# Nanobody design against an NFACT RNA-binding domain-containing protein

Target, from a viral metagenome (possibly one domain of the protein): MYTEKFNDKYTILVGRTQEQNQAIVSRTKKMNQNALWFHVGNGFSSPHGILYDNTKHTATKYDKDAIIRAAGLVKQFSKESIKSLHAITVEYIPIKYVETTDVPGLVHLKKTPNKIVI

Starting nanobody: QVQLVESGGGVVQPGRSLRLSCAASGSLSYLLVMGWYRQAPGKQRELVASIIGYVDRINYADSVKGRFTISRDNSKNTMYLQMNSLKPEDTAVYYCYARLLDFDDDGNSEGYNYWGQGTQVTVSS

This is the structural model for those sequences.
């Protein structure tokens, strides 16, 4: 699992296995329902990313630089066919709208996610 | 609004060096990529080197690896391309490039590409 502090305010997590992807979603939902969840869009398989404000778990607004960094890391840890693309869509959404399933690393989204092209 | 202005081009003999500069002005919020492209007569514009700031990655075209070095001075909003061991094949107009990201009120984004006017590099004996 990849972990990074960004600007002393944010923590970014990126799962490196299907089991880690499921674990960071499940644990983050219990800790902070306002955290942001990230995944490569358009049906591609990818790592799951998490971004949260580590100083205030009630925060719902996030600096755009942090959102860009988290999306960029999800792309960077993706397989070569995705990582090498000039621009890709990464989706993100508050984790309270993300539901885990019986299949590790597979989730269901309760709302349409935001899209960032990175 | 972003403006990119290249400088440092010129005519040089094979084996010599040049350093290109790209001064950026305007709002550079959410900069994703800065880089250099080149276009020789009758050819398509091609990537030479880029800096992907959000993951601290630098890319080079295979044809320039080991000879060219891209760098950036954030304090001056200036990007550089050091071109060593120049070859006639490097003759082209060199363009500074930037890609910026803009967010709407809903948190979705659009990318915007900005190009400089270009600076001519000619390598001939």
């Amino acid at each position: 699992m990849y972990t990074e502090k960004f600007n002393d305010k944010y923590t970014i997590l990126v799962g490196r296995t299907q089991e880690q992807n499921q674990a960071i979603v499940s644990r983050t939902k219990k800790m902070n329902q306002n955290a942001l969840w990230f995944h490569v869009g358009n049906g591609f398989s990818s790592p799951h990313g998490i971004l949260y404000d580590n100083t205030k778990h009630t925060a719902t607004k996030y600096d755009k630089d942090a959102i860009i960094r988290a999306a960029g890391l999800v792309k960077q840890f993706s397989k070569e066919s995705i990582k090498s693309l000039h621009a890709i869509t990464v989706e993100y959404i508050p984790i309270k709208y993300v539901e885990t399933t019986d299949v590790p690393g597979l989730v269901h989204l309760k709302k349409t996610p935001n899209k960032i092209v990175i | 609004q972003v403006q990119l202005v290249e400088s440092g081009g010129g005519v040089v003999q094979p084996g010599r060096s040049l350093r290109l500069s790209c001064a950026a002005s305007g709002s550079l919020s959410y900069l994703l990529v800065m880089g250099w492209y080149r276009q020789a007569p009758g050819k398509q514009r091609e990537l030479v080197a880029s800096i992907i700031g959000y993951v601290d990655r630098i890319n080079y075209a295979d044809s320039v690896k080991g000879r060219f070095t891209i760098s950036r001075d954030n304090s001056k909003n200036t990007m550089y391309l050091q071109m060593n061991s120049l070859k006639p094949e490097d003759t082209a107009v060199y363009y500074c490039y930037a890609r910026l990201l803009d967010f709407d009120d809903d948190g979705n984004s659009e990318g915007y590409n900005y190009w400089g006017q270009g600076t001519q590099v000619t390598v001939s004996s």

The site spanned a target helix (K64 to Q76) and strand residues Y92 and K115 to I118. The binder's Y30, Y54 and V55 lay against the helix, D56 formed a salt bridge with target R69, and L101 and F103 bridged target I68 and I116. Binder residues 107 to 109 hydrogen-bonded to the strands.

All structures and binding effects here were computed, not measured. Numbering is sequential along each chain, with no antibody scheme. Each candidate was built on and compared with the reference, the best design up to that point.

## 1. V55T/L101V

The V55T/L101V variant was predicted to bind far more weakly than the reference. V55 had rested on target G72 and Q76, and L101 on target I68 and I116. Adding polarity at one spot and shortening the other left no reliable pose, and the two effects could not be separated.

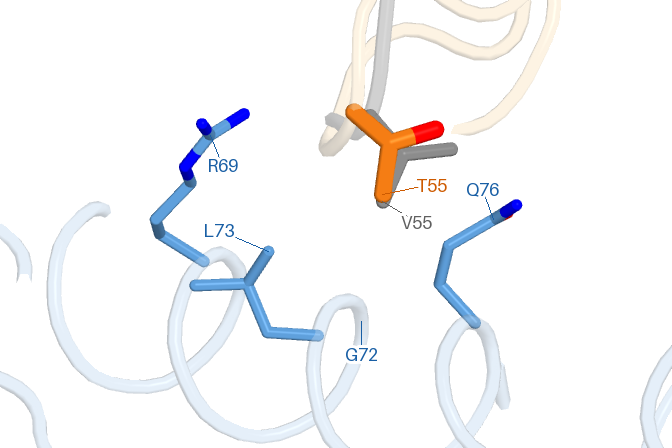
V55T near target R69, G72, L73 and Q76, with the old side chain gray, the new one orange and target residues blue. Each close-up shows one of several predicted models, with close polar atoms joined by dashes; the description keeps to bonds found in a majority of the models.

## 2. D106E

For D106E, predicted affinity came back flat. In CDR3, D106 had only grazed target N114, whereas E106 made a backbone hydrogen bond to it. Binder R57 also came near the like-charged target K83, possibly offsetting any gain. The reference stayed.

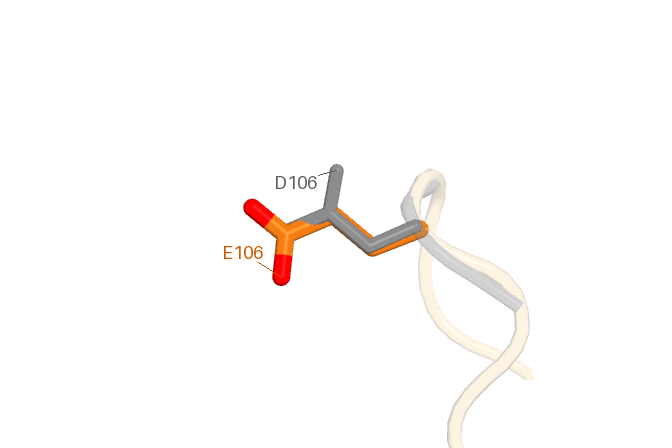
D106E, with no target residue near enough to draw.

## 3. S29D/V55A/L101I/N108E

With S29D/V55A/L101I/N108E, the binder ranked far below the reference in predicted binding. S29 had no lasting contact, but the other edits altered packing on the target helix and N108's hydrogen bond to the backbone of target K115. No dependable pose emerged to show which mattered.

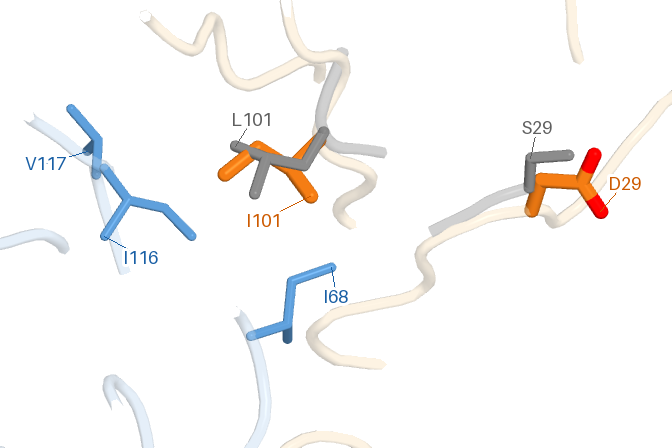
L101I and S29D, with target I68, I116 and V117.

## 4. L101N/N108S

With L101N/N108S, computed affinity fell sharply, and the complex could not be modelled with confidence. A polar amide plausibly suited the greasy target I68 and I116 poorly, and serine may have been too short to reach the backbone of target K115.

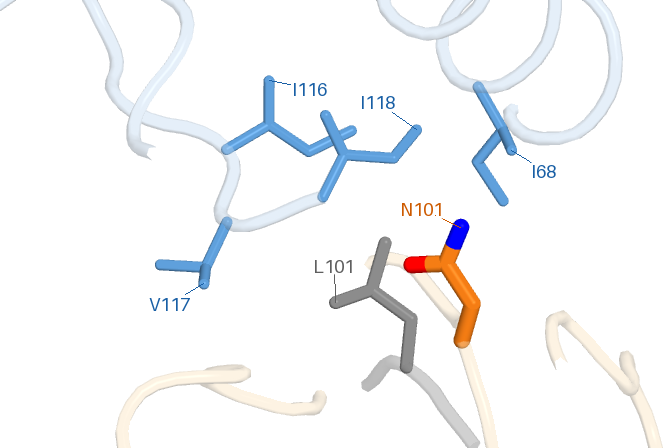
L101N laid onto the earlier pose, with target I68, I116, V117 and I118.

## 5. G53L/V55I/R57K/G111Y

G53L/V55I/R57K/G111Y seemed favorable to predicted binding, and became the reference. In CDR3, Y111 packed on target A87 and V117, where glycine had made no steady contact. Binder R99 gained hydrogen bonds to target H86, and binder L32 met target I68.

In CDR2, I55 kept valine's contacts, L53 stayed clear of the target, and K57 lost arginine's hydrogen bond to target Q76. The wider interface was a plausible cause, though no edit was isolated.

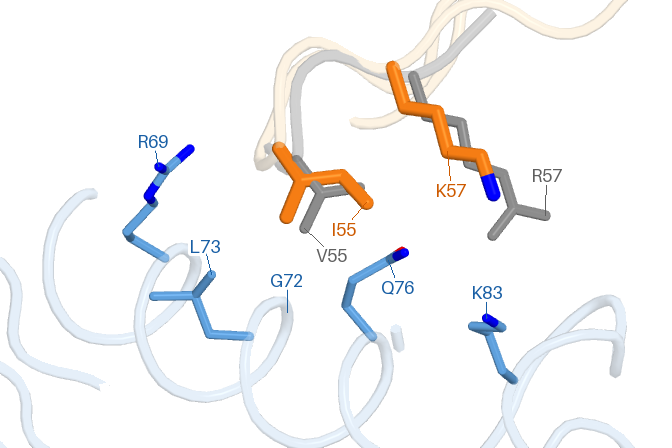
V55I and R57K, with target R69, G72, L73, Q76 and K83.

## 6. L101A

L101A was a predicted winner for binding, and was carried forward. Leucine had packed on target I68 and I116, while alanine only brushed I68, so the contacts did not explain the gain. A small nonpolar residue perhaps let CDR3 settle more comfortably.

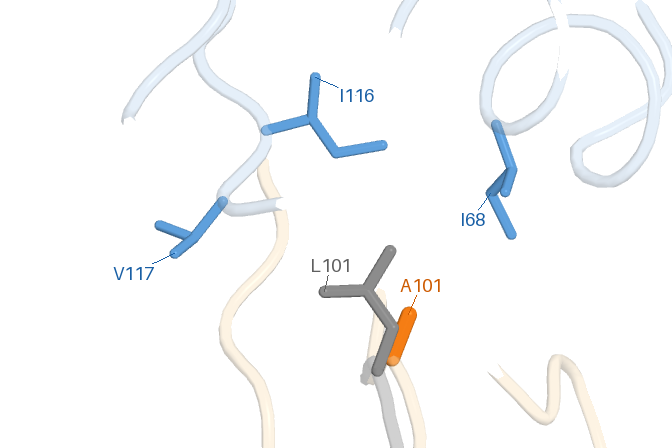
L101A, with target I68, I116 and V117.

## 7. D106E/N113D

The D106E/N113D variant was predicted to bind about as well as the reference, which stayed. E106 again made a backbone hydrogen bond to target N114, and D113 skimmed target H86, where asparagine had no regular contact. Both positions appeared peripheral.

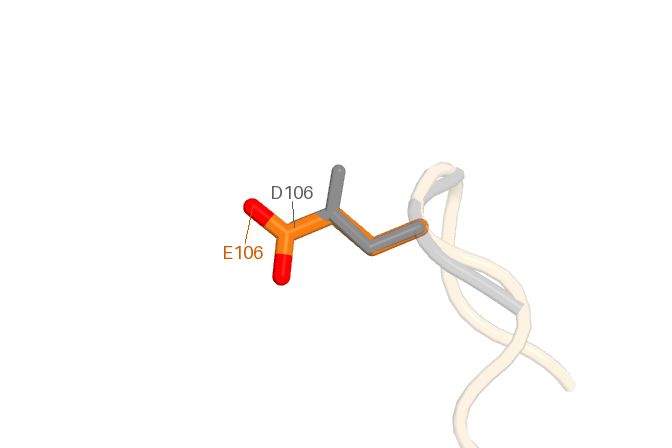
D106E, with no target residue within drawing range.

## 8. Y30V/Y54L/I55Q/D106T

For Y30V/Y54L/I55Q/D106T, predicted affinity came back far lower, with no trustworthy pose. Y30 had covered target K64, D65 and I68; Y54, target I68, G72 and I118; and I55, target G72, L73 and Q76. Removing two rings and adding a polar group probably undermined this packing, while position 106 had little contact to lose.

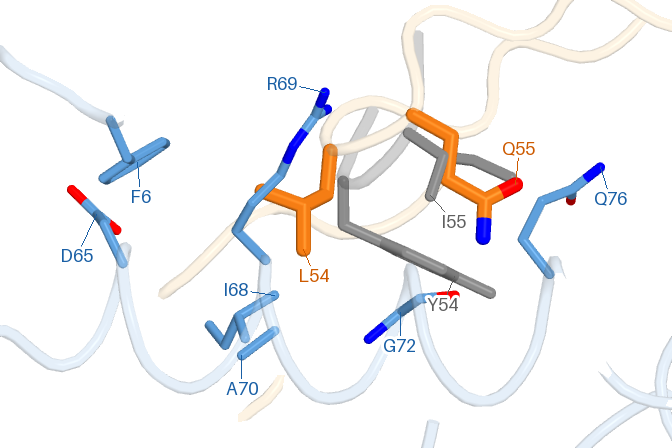
Y54L and I55Q laid onto the earlier pose, with target residues including I68, R69, G72 and Q76.

## 9. D106S

With D106S, the binder ranked alongside the reference in predicted binding, and the edit was not kept. Serine, like aspartate, hardly met target N114, suggesting that the negative charge was dispensable.

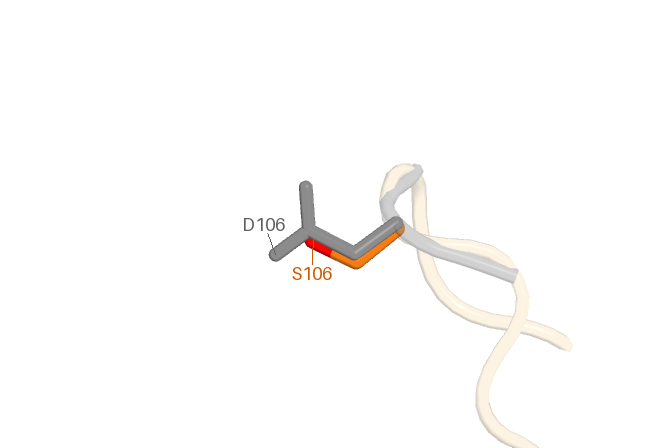
D106S, with no target residue close enough to show.

## 10. G107Q

With G107Q, modelled affinity fell. Glutamine kept glycine's backbone hydrogen bond to target Y92, so the contacts offered no explanation. Glycine allows backbone angles that other residues resist, and this part of CDR3 may have needed them.

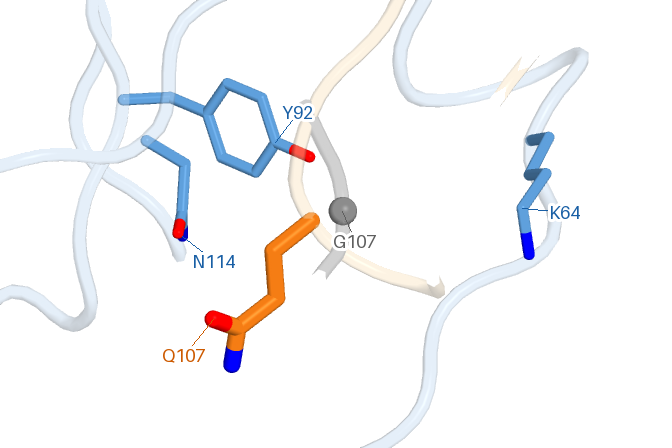
G107Q, with target K64, Y92 and N114.

## 11. F103L/S109Y

F103L/S109Y appeared strongly unfavorable to predicted binding, and gave no credible pose. F103 had packed on target K64, I68 and I116. S109 had sat against target I116, hydrogen-bonding to the backbones of target K115 and V117. Losing the ring, crowding the strand with tyrosine, or both could have been responsible.

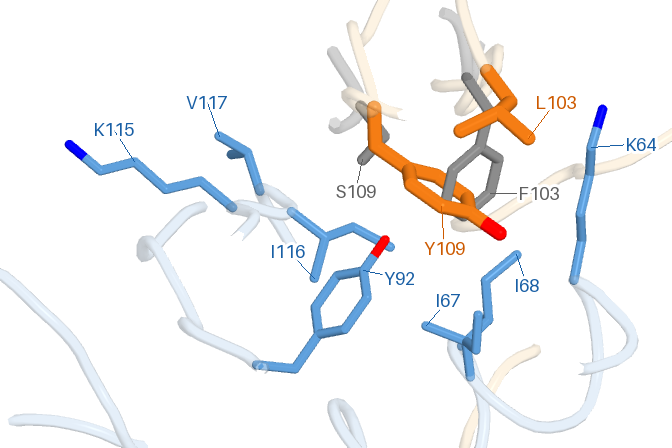
S109Y and F103L, with target residues including K64, I68, K115, I116 and V117.

## 12. S29R/E110R

S29R/E110R counted as a predicted winner for binding, and became the reference. Neither arginine held a steady contact, and E110's faint touch on target V117 disappeared. The contacts left the gain unexplained, although a change in charge balance or loop shape was possible.

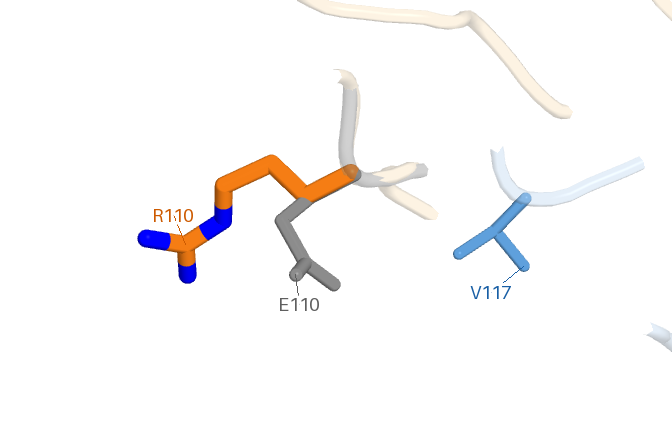
E110R, with target V117.

## 13. G107R

The G107R variant was predicted to bind more weakly than the reference. The backbone hydrogen bond to target Y92 gave way to one with the backbone of target K115. Together with G107Q, this suggested that the loop favored glycine's flexibility or small size.

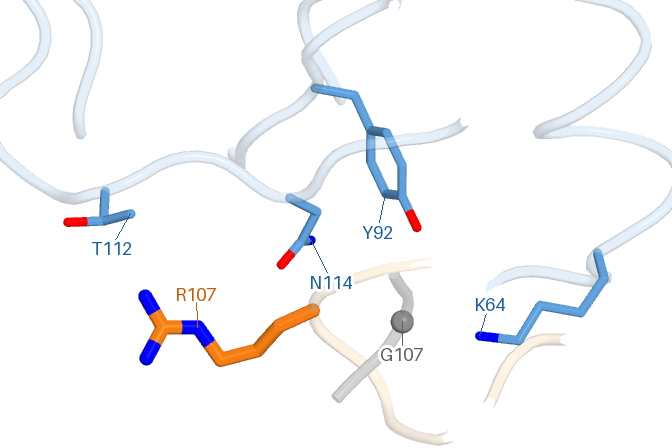
G107R, with target K64, Y92, T112 and N114.

## 14. Y30H/D106E

For Y30H/D106E, predicted affinity came back level, and neither edit was kept. In CDR1, histidine preserved tyrosine's packing on target K64 and I68 and hydrogen-bonded to target D65, so a smaller polar ring apparently sufficed. E106 only grazed target N114.

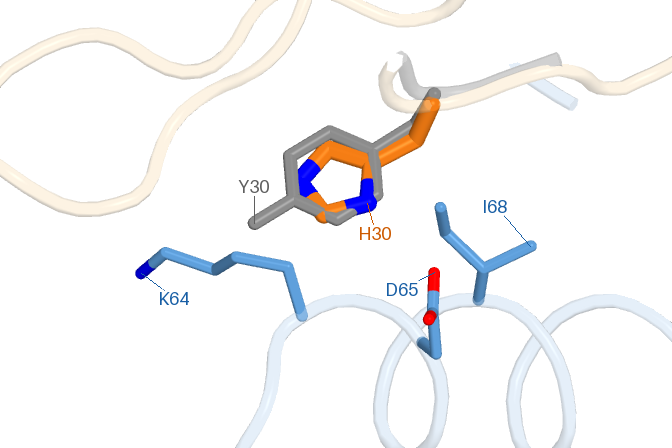
Y30H, with target K64, D65 and I68.

## 15. I55A/A101I/N108E/Y111S

With I55A/A101I/N108E/Y111S, the binder ranked below the reference in predicted binding. A55 lost target G72 and L73, S111 lost target A87, and E108 lost the hydrogen bond to target K115, while I101 picked up target I116.

Elsewhere, binder L32 and Y54 left target I68 for target I118 and K75 respectively, and binder G107 lost its bond to target Y92. The combined losses probably outweighed the new contacts.

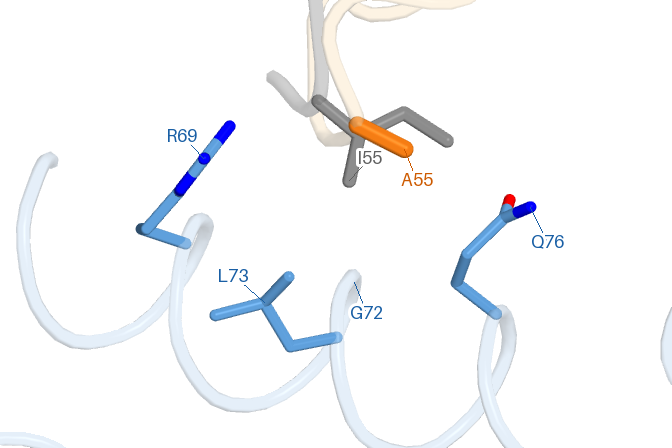
I55A, with target R69, G72, L73 and Q76.

## 16. Y30Q/L32F/K57L/N108Y

With Y30Q/L32F/K57L/N108Y, computed affinity dropped steeply and the binder took a different pose. Q30 and L57 had no stable contact, and F32 lay on target T101 instead of I68. Y108 left target K115 to pack on target R16 and S45 to P47, hydrogen-bonding to R16 and the backbone of target F77. These contacts apparently did not make up for the original site.

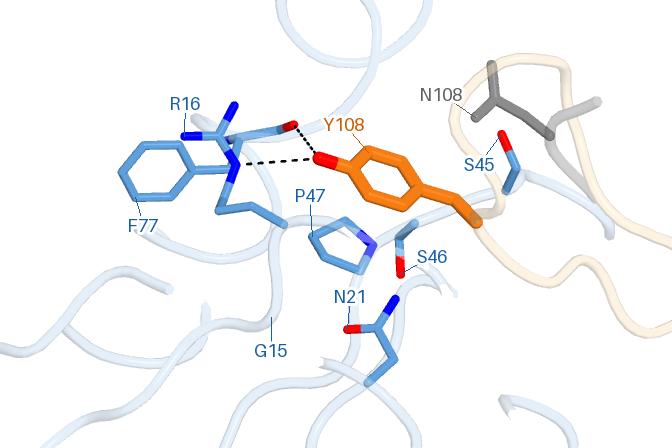
N108Y, with the old binder laid onto the new pose and target residues including R16, S45, S46, P47 and F77.

## Final design

The best design was candidate 12, carrying S29R/G53L/V55I/R57K/L101A/E110R/G111Y. It was predicted to bind far better than the start, with moderate confidence in its interface.

Final sequence: QVQLVESGGGVVQPGRSLRLSCAASGSLRYLLVMGWYRQAPGKQRELVASIILYIDKINYADSVKGRFTISRDNSKNTMYLQMNSLKPEDTAVYYCYARLADFDDDGNSRYYNYWGQGTQVTVSS

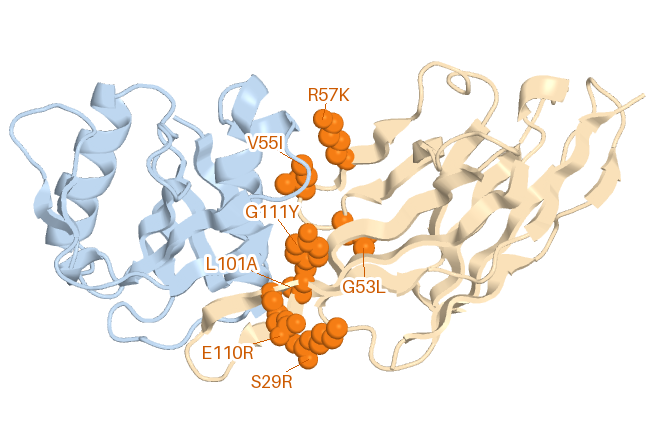
The final complex, with the target pale blue, the binder pale orange and side chains that differ from the start as orange spheres.

## What the target wants

The predictions favored nonpolar packing around target I68, supplied by rings at binder positions 30, 54 and 103 and by L32. Tyrosine or histidine served at 30. Binder I55 covered the helix near target G72 and L73, and D56 paired with target R69.

Along the strands, the models favored glycine at binder position 107 and the small hydrogen-bonding residues N108 and S109. Binder Y111 and R99 extended the interface to target A87, V117 and H86. Alanine was preferred to leucine at 101, while 106 accepted aspartate, glutamate or serine. Arginines at 29 and 110 were favored as a pair, without steady contacts.

The predictions argued most directly against replacing binder G107 with a long side chain. They also disfavored losing the rings, putting polar residues at 55 or 101, and adding bulk at 108 or 109, although those edits were only tested in combinations.